The site on Mu-like prophage protein gp16 from Vibrionales poses a mixed chemical problem. Charged and greasy side chains sit side by side across its helices and loops, so an antibody Fv has to cover the hydrophobic ones without stranding the charges away from water. All structures and binding changes here come from computation, not experiment.

Target sequence: MTLQRHTYYGLIHHGIKTLLMDRIGHFTEREYHEYLDLTTGKSTCFAMSEQELENTLDSLKSEGYLEDIKKLIPRYQTTSMQ

Starting Fv: VH: EVQLVQSGAEVKKPGSSVKVSCKASGGSIKNDAISWVRQAPGQGLEWMGGIIPILDTTNYAQKFQGRVTITADESTSTAYMELSSLRSEDTAVYYCARNPLLRVGSDGKRVSWGQGTLVTVSS VL: NFMLTQPHSVSESPGKTVTISCTRSSGSIGSAFVYWYQQRPGSAPTTVIYRNDERESGVPDRFSGSIDSSSNSASLTISGLKTEDEADYYCQSGDTEQYVKVFGGGTKLTVL

The two are predicted to dock like this:
Amino acid sequence: MTLQRHTYYGLIHHGIKTLLMDRIGHFTEREYHEYLDLTTGKSTCFAMSEQELENTLDSLKSEGYLEDIKKLIPRYQTTSMQ
Amino acid sequence: EVQLVQSGAEVKKPGSSVKVSCKASGGSIKNDAISWVRQAPGQGLEWMGGIIPILDTTNYAQKFQGRVTITADESTSTAYMELSSLRSEDTAVYYCARNPLLRVGSDGKRVSWGQGTLVTVSS
Amino acid sequence: NFMLTQPHSVSESPGKTVTISCTRSSGSIGSAFVYWYQQRPGSAPTTVIYRNDERESGVPDRFSGSIDSSSNSASLTISGLKTEDEADYYCQSGDTEQYVKVFGGGTKLTVL
Repeated sequence: MTLQRHTYYGLIHHGIKTLLMDRIGHFTEREYHEYLDLTTGKSTCFAMSEQELENTLDSLKSEGYLEDIKKLIPRYQTTSMQ
Repeated sequence: EVQLVQSGAEVKKPGSSVKVSCKASGGSIKNDAISWVRQAPGQGLEWMGGIIPILDTTNYAQKFQGRVTITADESTSTAYMELSSLRSEDTAVYYCARNPLLRVGSDGKRVSWGQGTLVTVSS
Repeated sequence: NFMLTQPHSVSESPGKTVTISCTRSSGSIGSAFVYWYQQRPGSAPTTVIYRNDERESGVPDRFSGSIDSSSNSASLTISGLKTEDEADYYCQSGDTEQYVKVFGGGTKLTVL
């Protein structure tokens, strides 16, 4: 894991917010936690393993939901190893 | 491959309600965003609102707030849009559209549309 | 709410390139994803472009989408124009502050 856990939490939250805004046009914290549970089995990032955090962030990045902030965090652009 | 099949055309009187169905065949709508869009004759597309069943959430365009209700029945893979207090300007083709929450394969559709349902409101 | 303004119509000859613009009236075009839909007469819409520049499954490479922050607009570009491309084209984006989806007014593409 190349980032502090804190940074993963913020990026994952932003990515899921962007996804939900795109799908239905609004966002709530309840929907965020339910989406996280649906996709990872955990309702909070605090409960996720480092691998789960990395996989979740990579998925959001590959789907384009981090495009608006990836220029601010260049390290993401170099972390995709095998 | 998920296909969206909508209920048939309806003729309604002003002041009544219409309920249009949108059934997904070949899959479930549980993990989908289902949007409703209408098109009056000779006009463009207009967003009405949507639902995400697994998240128990709906969103309605302000223009339709109070007149529109969007629901889903996950056991039959069917979404519904009900529009009440119908007026002649509600005459339109009503479309449902599906946008999955979860990742689709490279040959899967990211957005799928139903065939449309004509609702005619006349006295 | 913002508006998405498209030209009412565009026309071009087979084999040429056409660009259909979609200009956002307030707020940034980059604040939400832009989608492009094709609607042939008498038919339901189909999706051509999702998330600004991604082609839907089965859409030819000659269709492309782009965003231009300086003009606050999105564009659909169709190269190698074919008569089968004759249709109405709609852009769509979201208003992340008013919690609504907004469609452009539509553009009728005629292939001469």

Numbering runs sequentially along each chain, not by an antibody scheme. Each step makes replacements in the parent, meaning the best design so far.

Step 1 swaps heavy R103N and light R51L into the parent, and predicted binding is severely impaired. Light Arg51 in CDR-L2 forms a salt bridge with target Glu63, hydrogen bonds to its backbone and rests against target Tyr65, while heavy Arg103 in CDR-H3 only grazes that area. The variant has no reliable bound structure. Removing two positive charges near an acid is a plausible cause, though their shares cannot be separated.

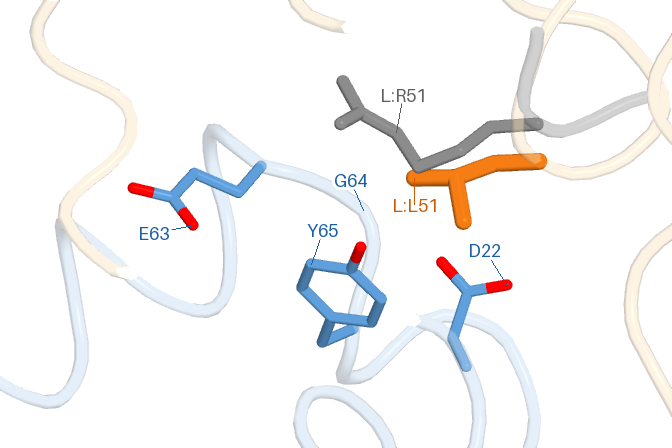
Light R51L near target Asp22, Glu63 and Tyr65, with the old side chain gray, the new one orange and target residues blue. The close-ups each come from a single predicted structure, whose polar contacts are dashed; only those that persist from model to model count as bonds in the text.

What heavy L102T produces in step 2 is weaker predicted binding. This CDR-H3 leucine lies against target Leu38, whereas threonine finds no lasting contact. The shorter, more polar side chain probably cannot cover that hydrophobic spot.

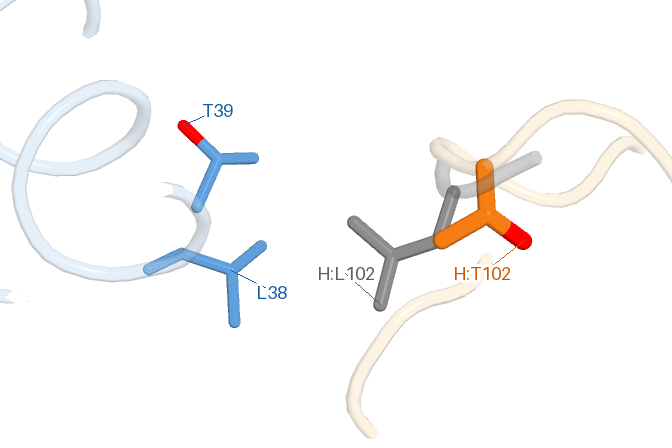
Heavy L102T beside target Leu38 and Thr39.

After heavy L101W and R110T in step 3, modelled binding is greatly reduced. In the parent's CDR-H3, Leu101 meets target Tyr35 and Arg110 pairs with target Glu63. The variant cannot be placed with confidence, so the bulk of tryptophan and the lost charge both remain suspects.

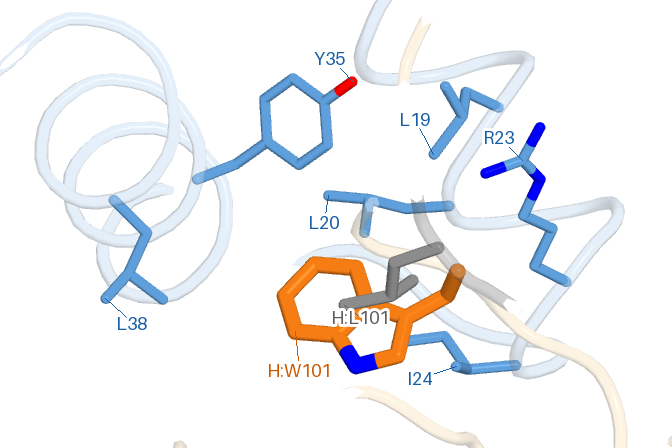
Heavy L101W among target Leu19, Leu20, Arg23 and Tyr35.

With heavy T57F and light T96W in step 4, predicted binding suffers badly. Heavy Thr57 in CDR-H2 hydrogen bonds to target His26 and Glu31, and light Thr96 in CDR-L3 touches target Met21. No dependable complex emerges. Large rings in place of small hydroxyl-bearing side chains may both crowd the interface and cost hydrogen bonds.

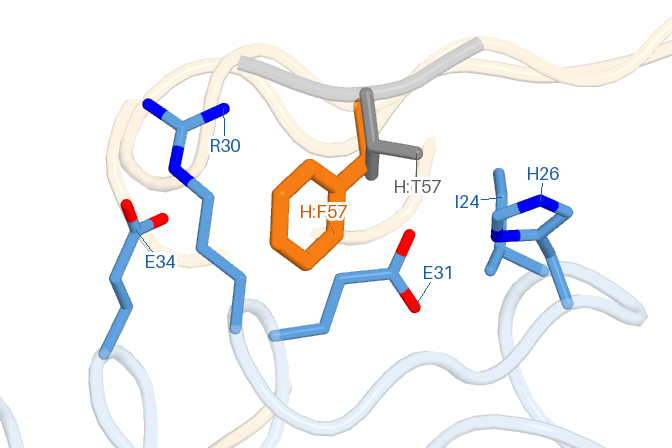
Heavy T57F near target His26, Arg30 and Glu31.

Looking at heavy L101D and R103P in step 5, the computed verdict is unfavorable. Aspartate gives up leucine's contact with target Tyr35 and only brushes target Arg23. Proline, like the arginine before it, hardly reaches target Glu63, and light Arg51 stops packing against that residue. A charge may be unwelcome in this greasy spot, or proline may distort the loop.

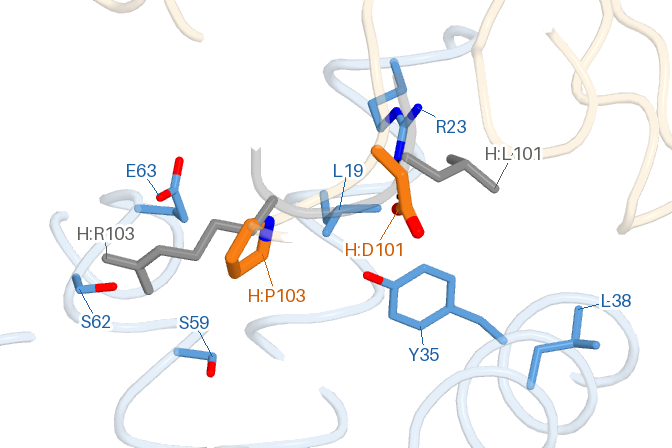
Heavy L101D and R103P with target Arg23, Tyr35 and Glu63.

Introduced in step 6, heavy T57Y and N59Q sharply impair predicted binding. Besides the hydrogen bonds of heavy Thr57, the pair puts at risk those of CDR-H2 neighbor Asn59, which bonds to the backbone of target Ile24 and leans on target His26. The variant's position is uncertain. Backbone hydrogen bonds demand exact reach, so even glutamine's extra methylene could matter.

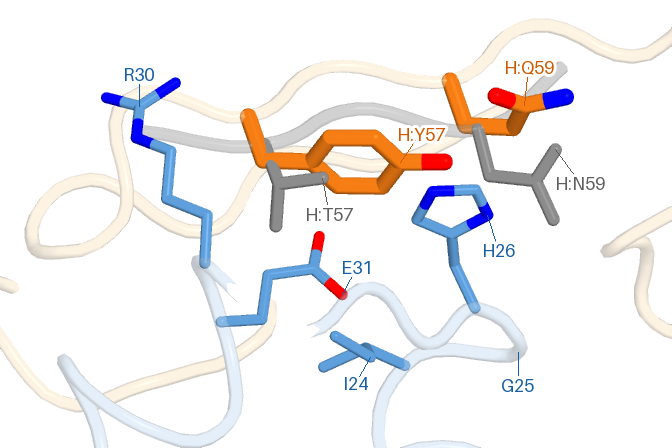
Heavy T57Y and N59Q facing target Ile24, His26 and Glu31.

What heavy S35Y and light Y35W produce in step 7 is far weaker modelled binding. Heavy Ser35 in CDR-H1 just skims target Arg23, while light Tyr35 in CDR-L1 sits against target Asp22 and hydrogen bonds to it. No trustworthy arrangement is found. Both replacements add bulk, and tryptophan lacks the phenolic hydroxyl, so crowding or a lost bond could be responsible.

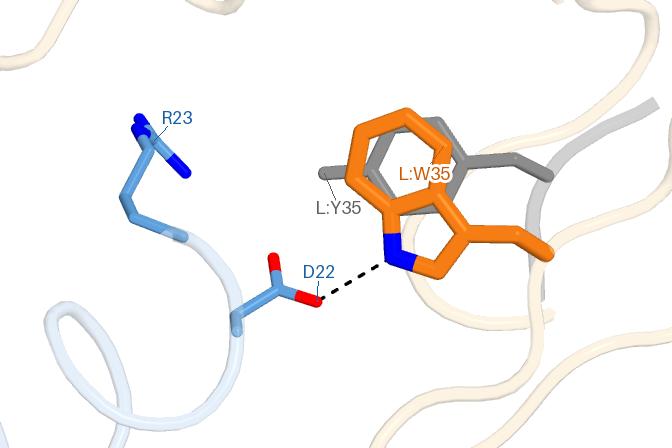
Light Y35W beside target Asp22 and Arg23.

After heavy T58S and N59I in step 8, expected binding falls steeply. Heavy Thr58 bonds to target His26 through its backbone, which serine could in principle also do. Isoleucine, however, cannot reproduce the amide hydrogen bond of heavy Asn59. That makes N59I the likelier culprit, but there is no credible bound model to confirm it.

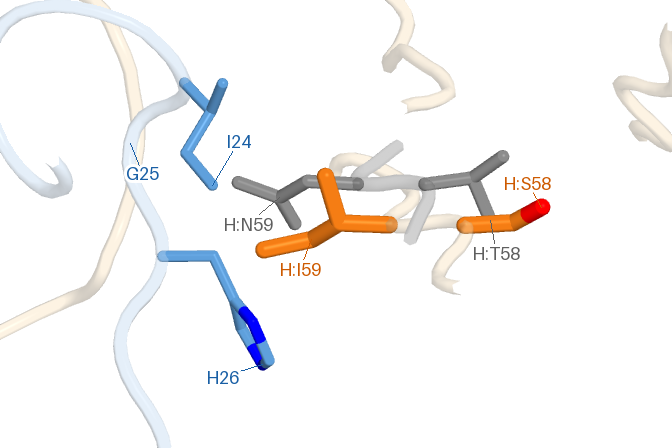
Heavy N59I and T58S along target Ile24, Gly25 and His26.

As for heavy I52F, alone in step 9, predicted binding suffers greatly. This CDR-H2 isoleucine nestles against target Ile24, and phenylalanine leaves no convincing complex. Both are hydrophobic, so the trouble is probably size and shape. The starting design is still the parent.

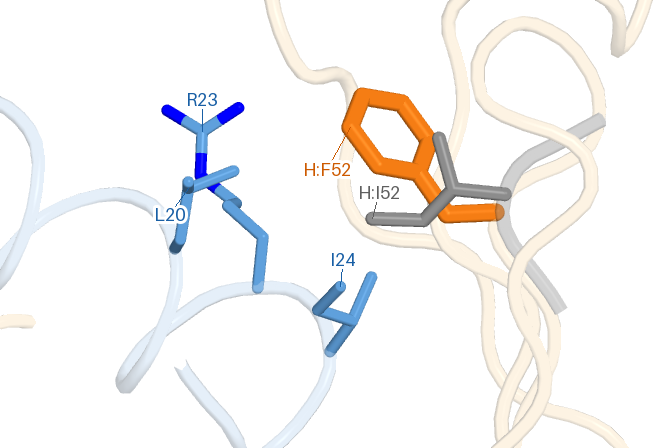
Heavy I52F near target Leu20, Arg23 and Ile24.

For heavy L101F and light A32Q in step 10, the predicted verdict is favorable. Where leucine meets target Tyr35, phenylalanine also reaches target Leu19, Leu20 and Arg23. In CDR-L1, an alanine with no stable contact becomes a glutamine that touches target Met21 and bonds to the backbone of target Asp22.

Elsewhere, light Lys101 gains a salt bridge to target Asp22 and light Val100 a backbone bond to target Gly25, although heavy Thr57 loses its bond to target His26. Either replacement could explain the gain, and both go into the new parent.

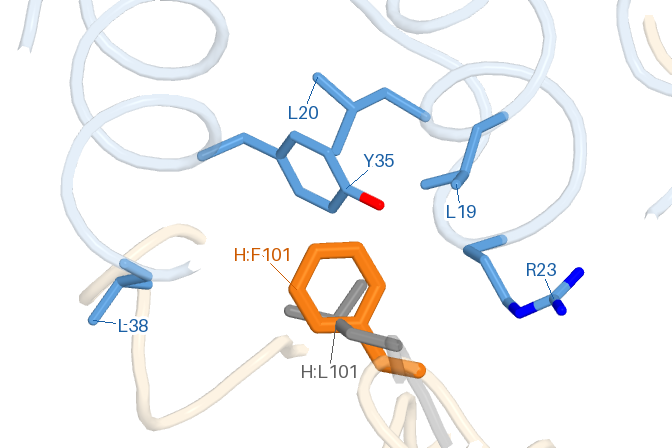
Heavy L101F among target Leu19, Leu20, Arg23 and Tyr35.

Swapped into that parent in step 11, light D95E impairs computed binding. Either acid in this CDR-L3 position only glances off target Met21. The losses are elsewhere: light Thr96 leaves target Met21, heavy Phe101 leaves target Arg23, and heavy Asp56 loses its backbone bond to target Arg30. The longer side chain may alter the loop and how the Fv sits.

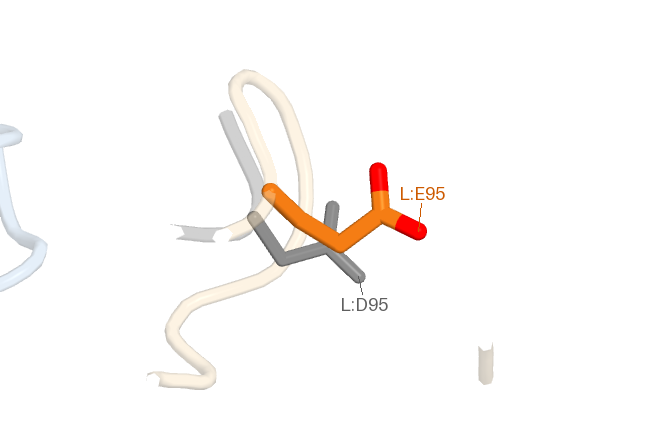
Light D95E, with no target residue close enough to draw.

What heavy I52F and T57E produce in step 12 is much weaker predicted binding. The parent's residues contact target Ile24 and Glu31 respectively, and the variant has no well-defined placement. I52F is already damaging alone in step 9, so repulsion between the new glutamate and target Glu31 is plausible but unproven.

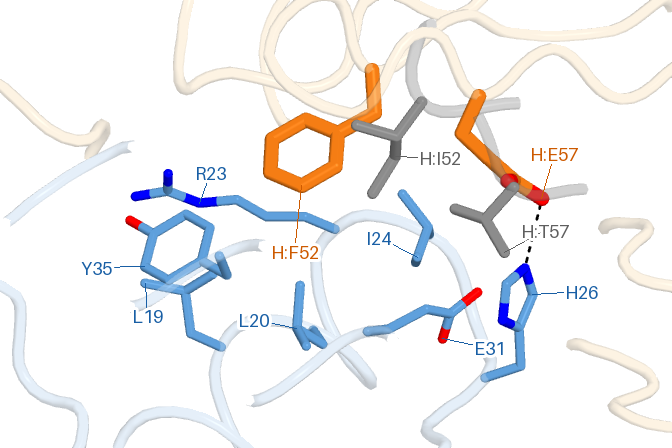
Heavy T57E and I52F with target Ile24, His26 and Glu31.

After heavy F101M in step 13, modelled binding is greatly reduced. Methionine keeps the contacts with target Leu19, Arg23 and Tyr35 and adds a backbone hydrogen bond to that arginine, but no longer reaches target Leu20. The bond between light Val100 and target Gly25 also goes. A flexible chain may fill the space less well than a ring, though these modest changes hardly explain so large a drop.

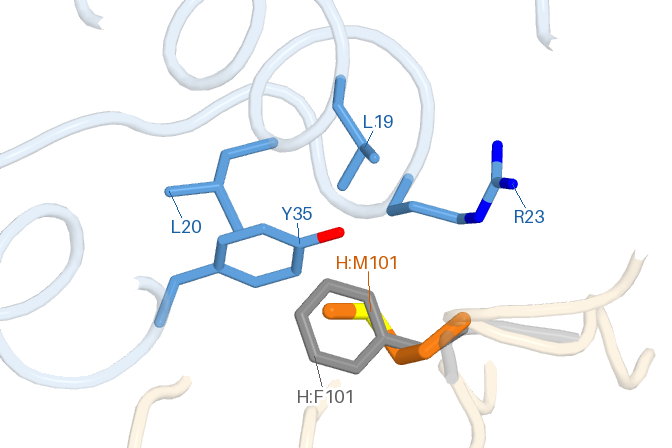
Heavy F101M beside target Leu19, Leu20, Arg23 and Tyr35.

With heavy N99D and G105S in step 14, both in CDR-H3, predicted binding suffers. Aspartate turns simple packing against target Arg23 into a salt bridge, but serine loses glycine's backbone bond to target Glu63. Light Arg51 also loses its bond to the target Glu63 backbone and ends up near the like charge of target Arg23, while light Lys101 loses its salt bridge. The new ion pair apparently does not repay the wider disruption.

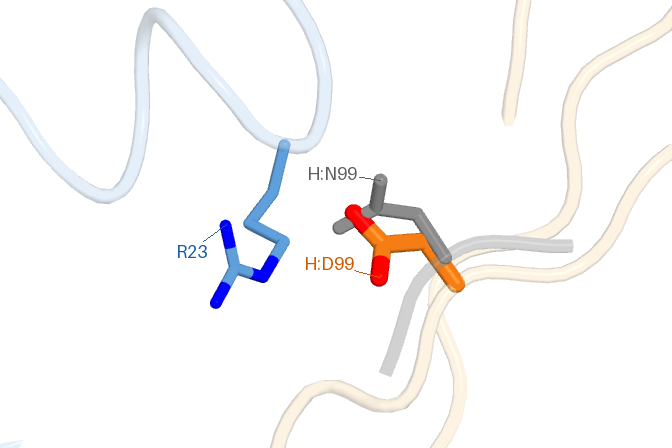
Heavy N99D next to target Arg23.

Looking at light F33H in step 15, the computed verdict is favorable. The CDR-L1 phenylalanine rests against target Asp22, Gly64 and Tyr65. Histidine keeps the latter two and adds a hydrogen bond to the Gly64 backbone, suggesting that a polar ring suits this target loop.

Light Arg51 also gains a bond to the backbone of target Ser62, and heavy Arg110 pairs with target Glu63 while approaching target Arg23. Heavy Phe101 slips off that arginine, and light Val100 loses its backbone bond. F33H is carried forward.

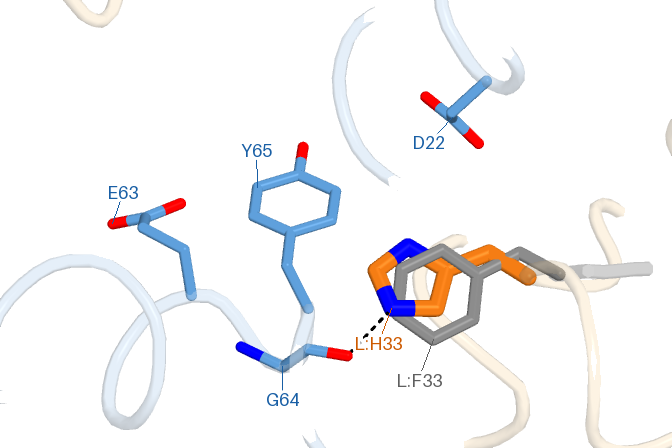
Light F33H near target Asp22, Gly64 and Tyr65.

Put into this parent in step 16, heavy F101L and light K101I leave predicted binding about the same. The heavy-chain leucine keeps target Tyr35 but gives up target Leu19 and Leu20. In CDR-L3, isoleucine trades lysine's contacts with target Asp22 and Gly25, including a hydrogen bond, for packing against target Ile24. Heavy Arg103 gains a salt bridge to target Glu63. Gains and losses may cancel, and the parent stays.

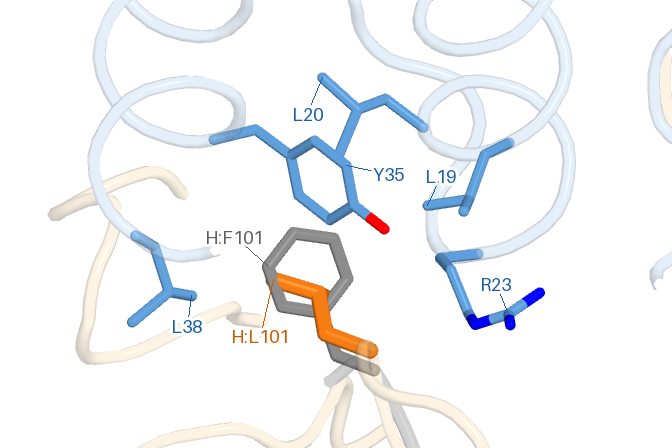
Heavy F101L among target Leu19, Leu20 and Tyr35.

What heavy F101L and light K101L produce in step 17 is tighter predicted binding. Light Leu101 likewise exchanges lysine's contacts for target Ile24. Heavy Leu101 again covers less than phenylalanine, keeping target Tyr35, but now makes a backbone bond to target Arg23, and heavy Arg103 both pairs with and packs against target Glu63.

Only leucine versus isoleucine at light 101 separates this variant from the previous one, so side-chain branching appears to matter there. The effect of F101L itself is not isolated. Both replacements are kept.

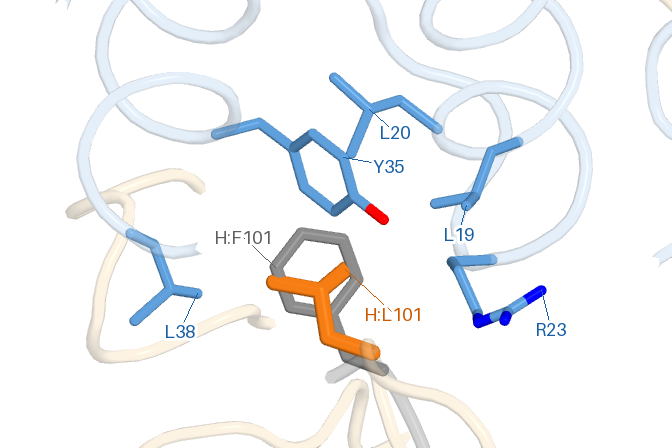
Heavy F101L with target Leu19, Leu20, Arg23 and Tyr35.

The step 17 design is the best overall, with a confidently modelled interface and far better predicted binding than the start. It carries light A32Q, F33H and K101L, and its heavy chain is back to the starting sequence.

Final Fv: VH: EVQLVQSGAEVKKPGSSVKVSCKASGGSIKNDAISWVRQAPGQGLEWMGGIIPILDTTNYAQKFQGRVTITADESTSTAYMELSSLRSEDTAVYYCARNPLLRVGSDGKRVSWGQGTLVTVSS VL: NFMLTQPHSVSESPGKTVTISCTRSSGSIGSQHVYWYQQRPGSAPTTVIYRNDERESGVPDRFSGSIDSSSNSASLTISGLKTEDEADYYCQSGDTEQYVLVFGGGTKLTVL

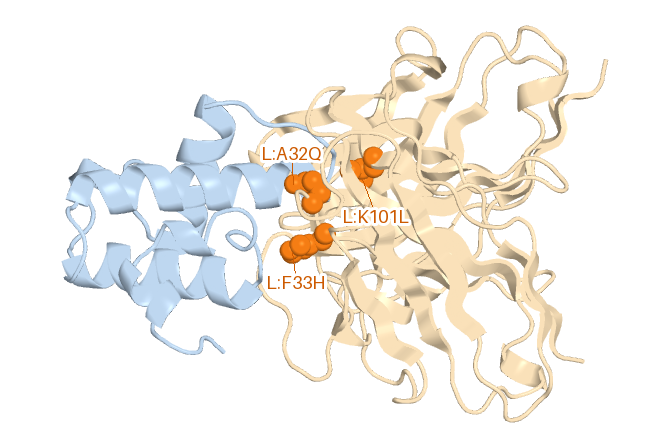
The final complex, with the target pale blue, the binder pale orange and side chains that differ from the start as orange spheres.

The predictions favor a binder that surrounds the target stretch from Met21 to His26 with closely fitted side chains. Target Ile24 takes aliphatic partners, isoleucine at heavy 52 and leucine at light 101, alongside framework heavy Trp47. Compact polar residues at heavy 57 and 59 bond to target His26, Glu31 and the nearby backbone, while light Tyr35 and Gln32 engage target Asp22.

Near target Tyr35 and Leu38, the better designs carry leucine or phenylalanine at heavy 101 and leucine at heavy 102. Around target Glu63 to Tyr65, they keep arginines at light 51 and heavy 103, and use histidine at light 33 to combine ring packing with a hydrogen bond.

The predictions argue most directly against phenylalanine at heavy 52, methionine at heavy 101, threonine at heavy 102 and glutamate at light 95. Paired replacements also warn against putting large rings at small polar positions or stripping positive charge from around target Glu63.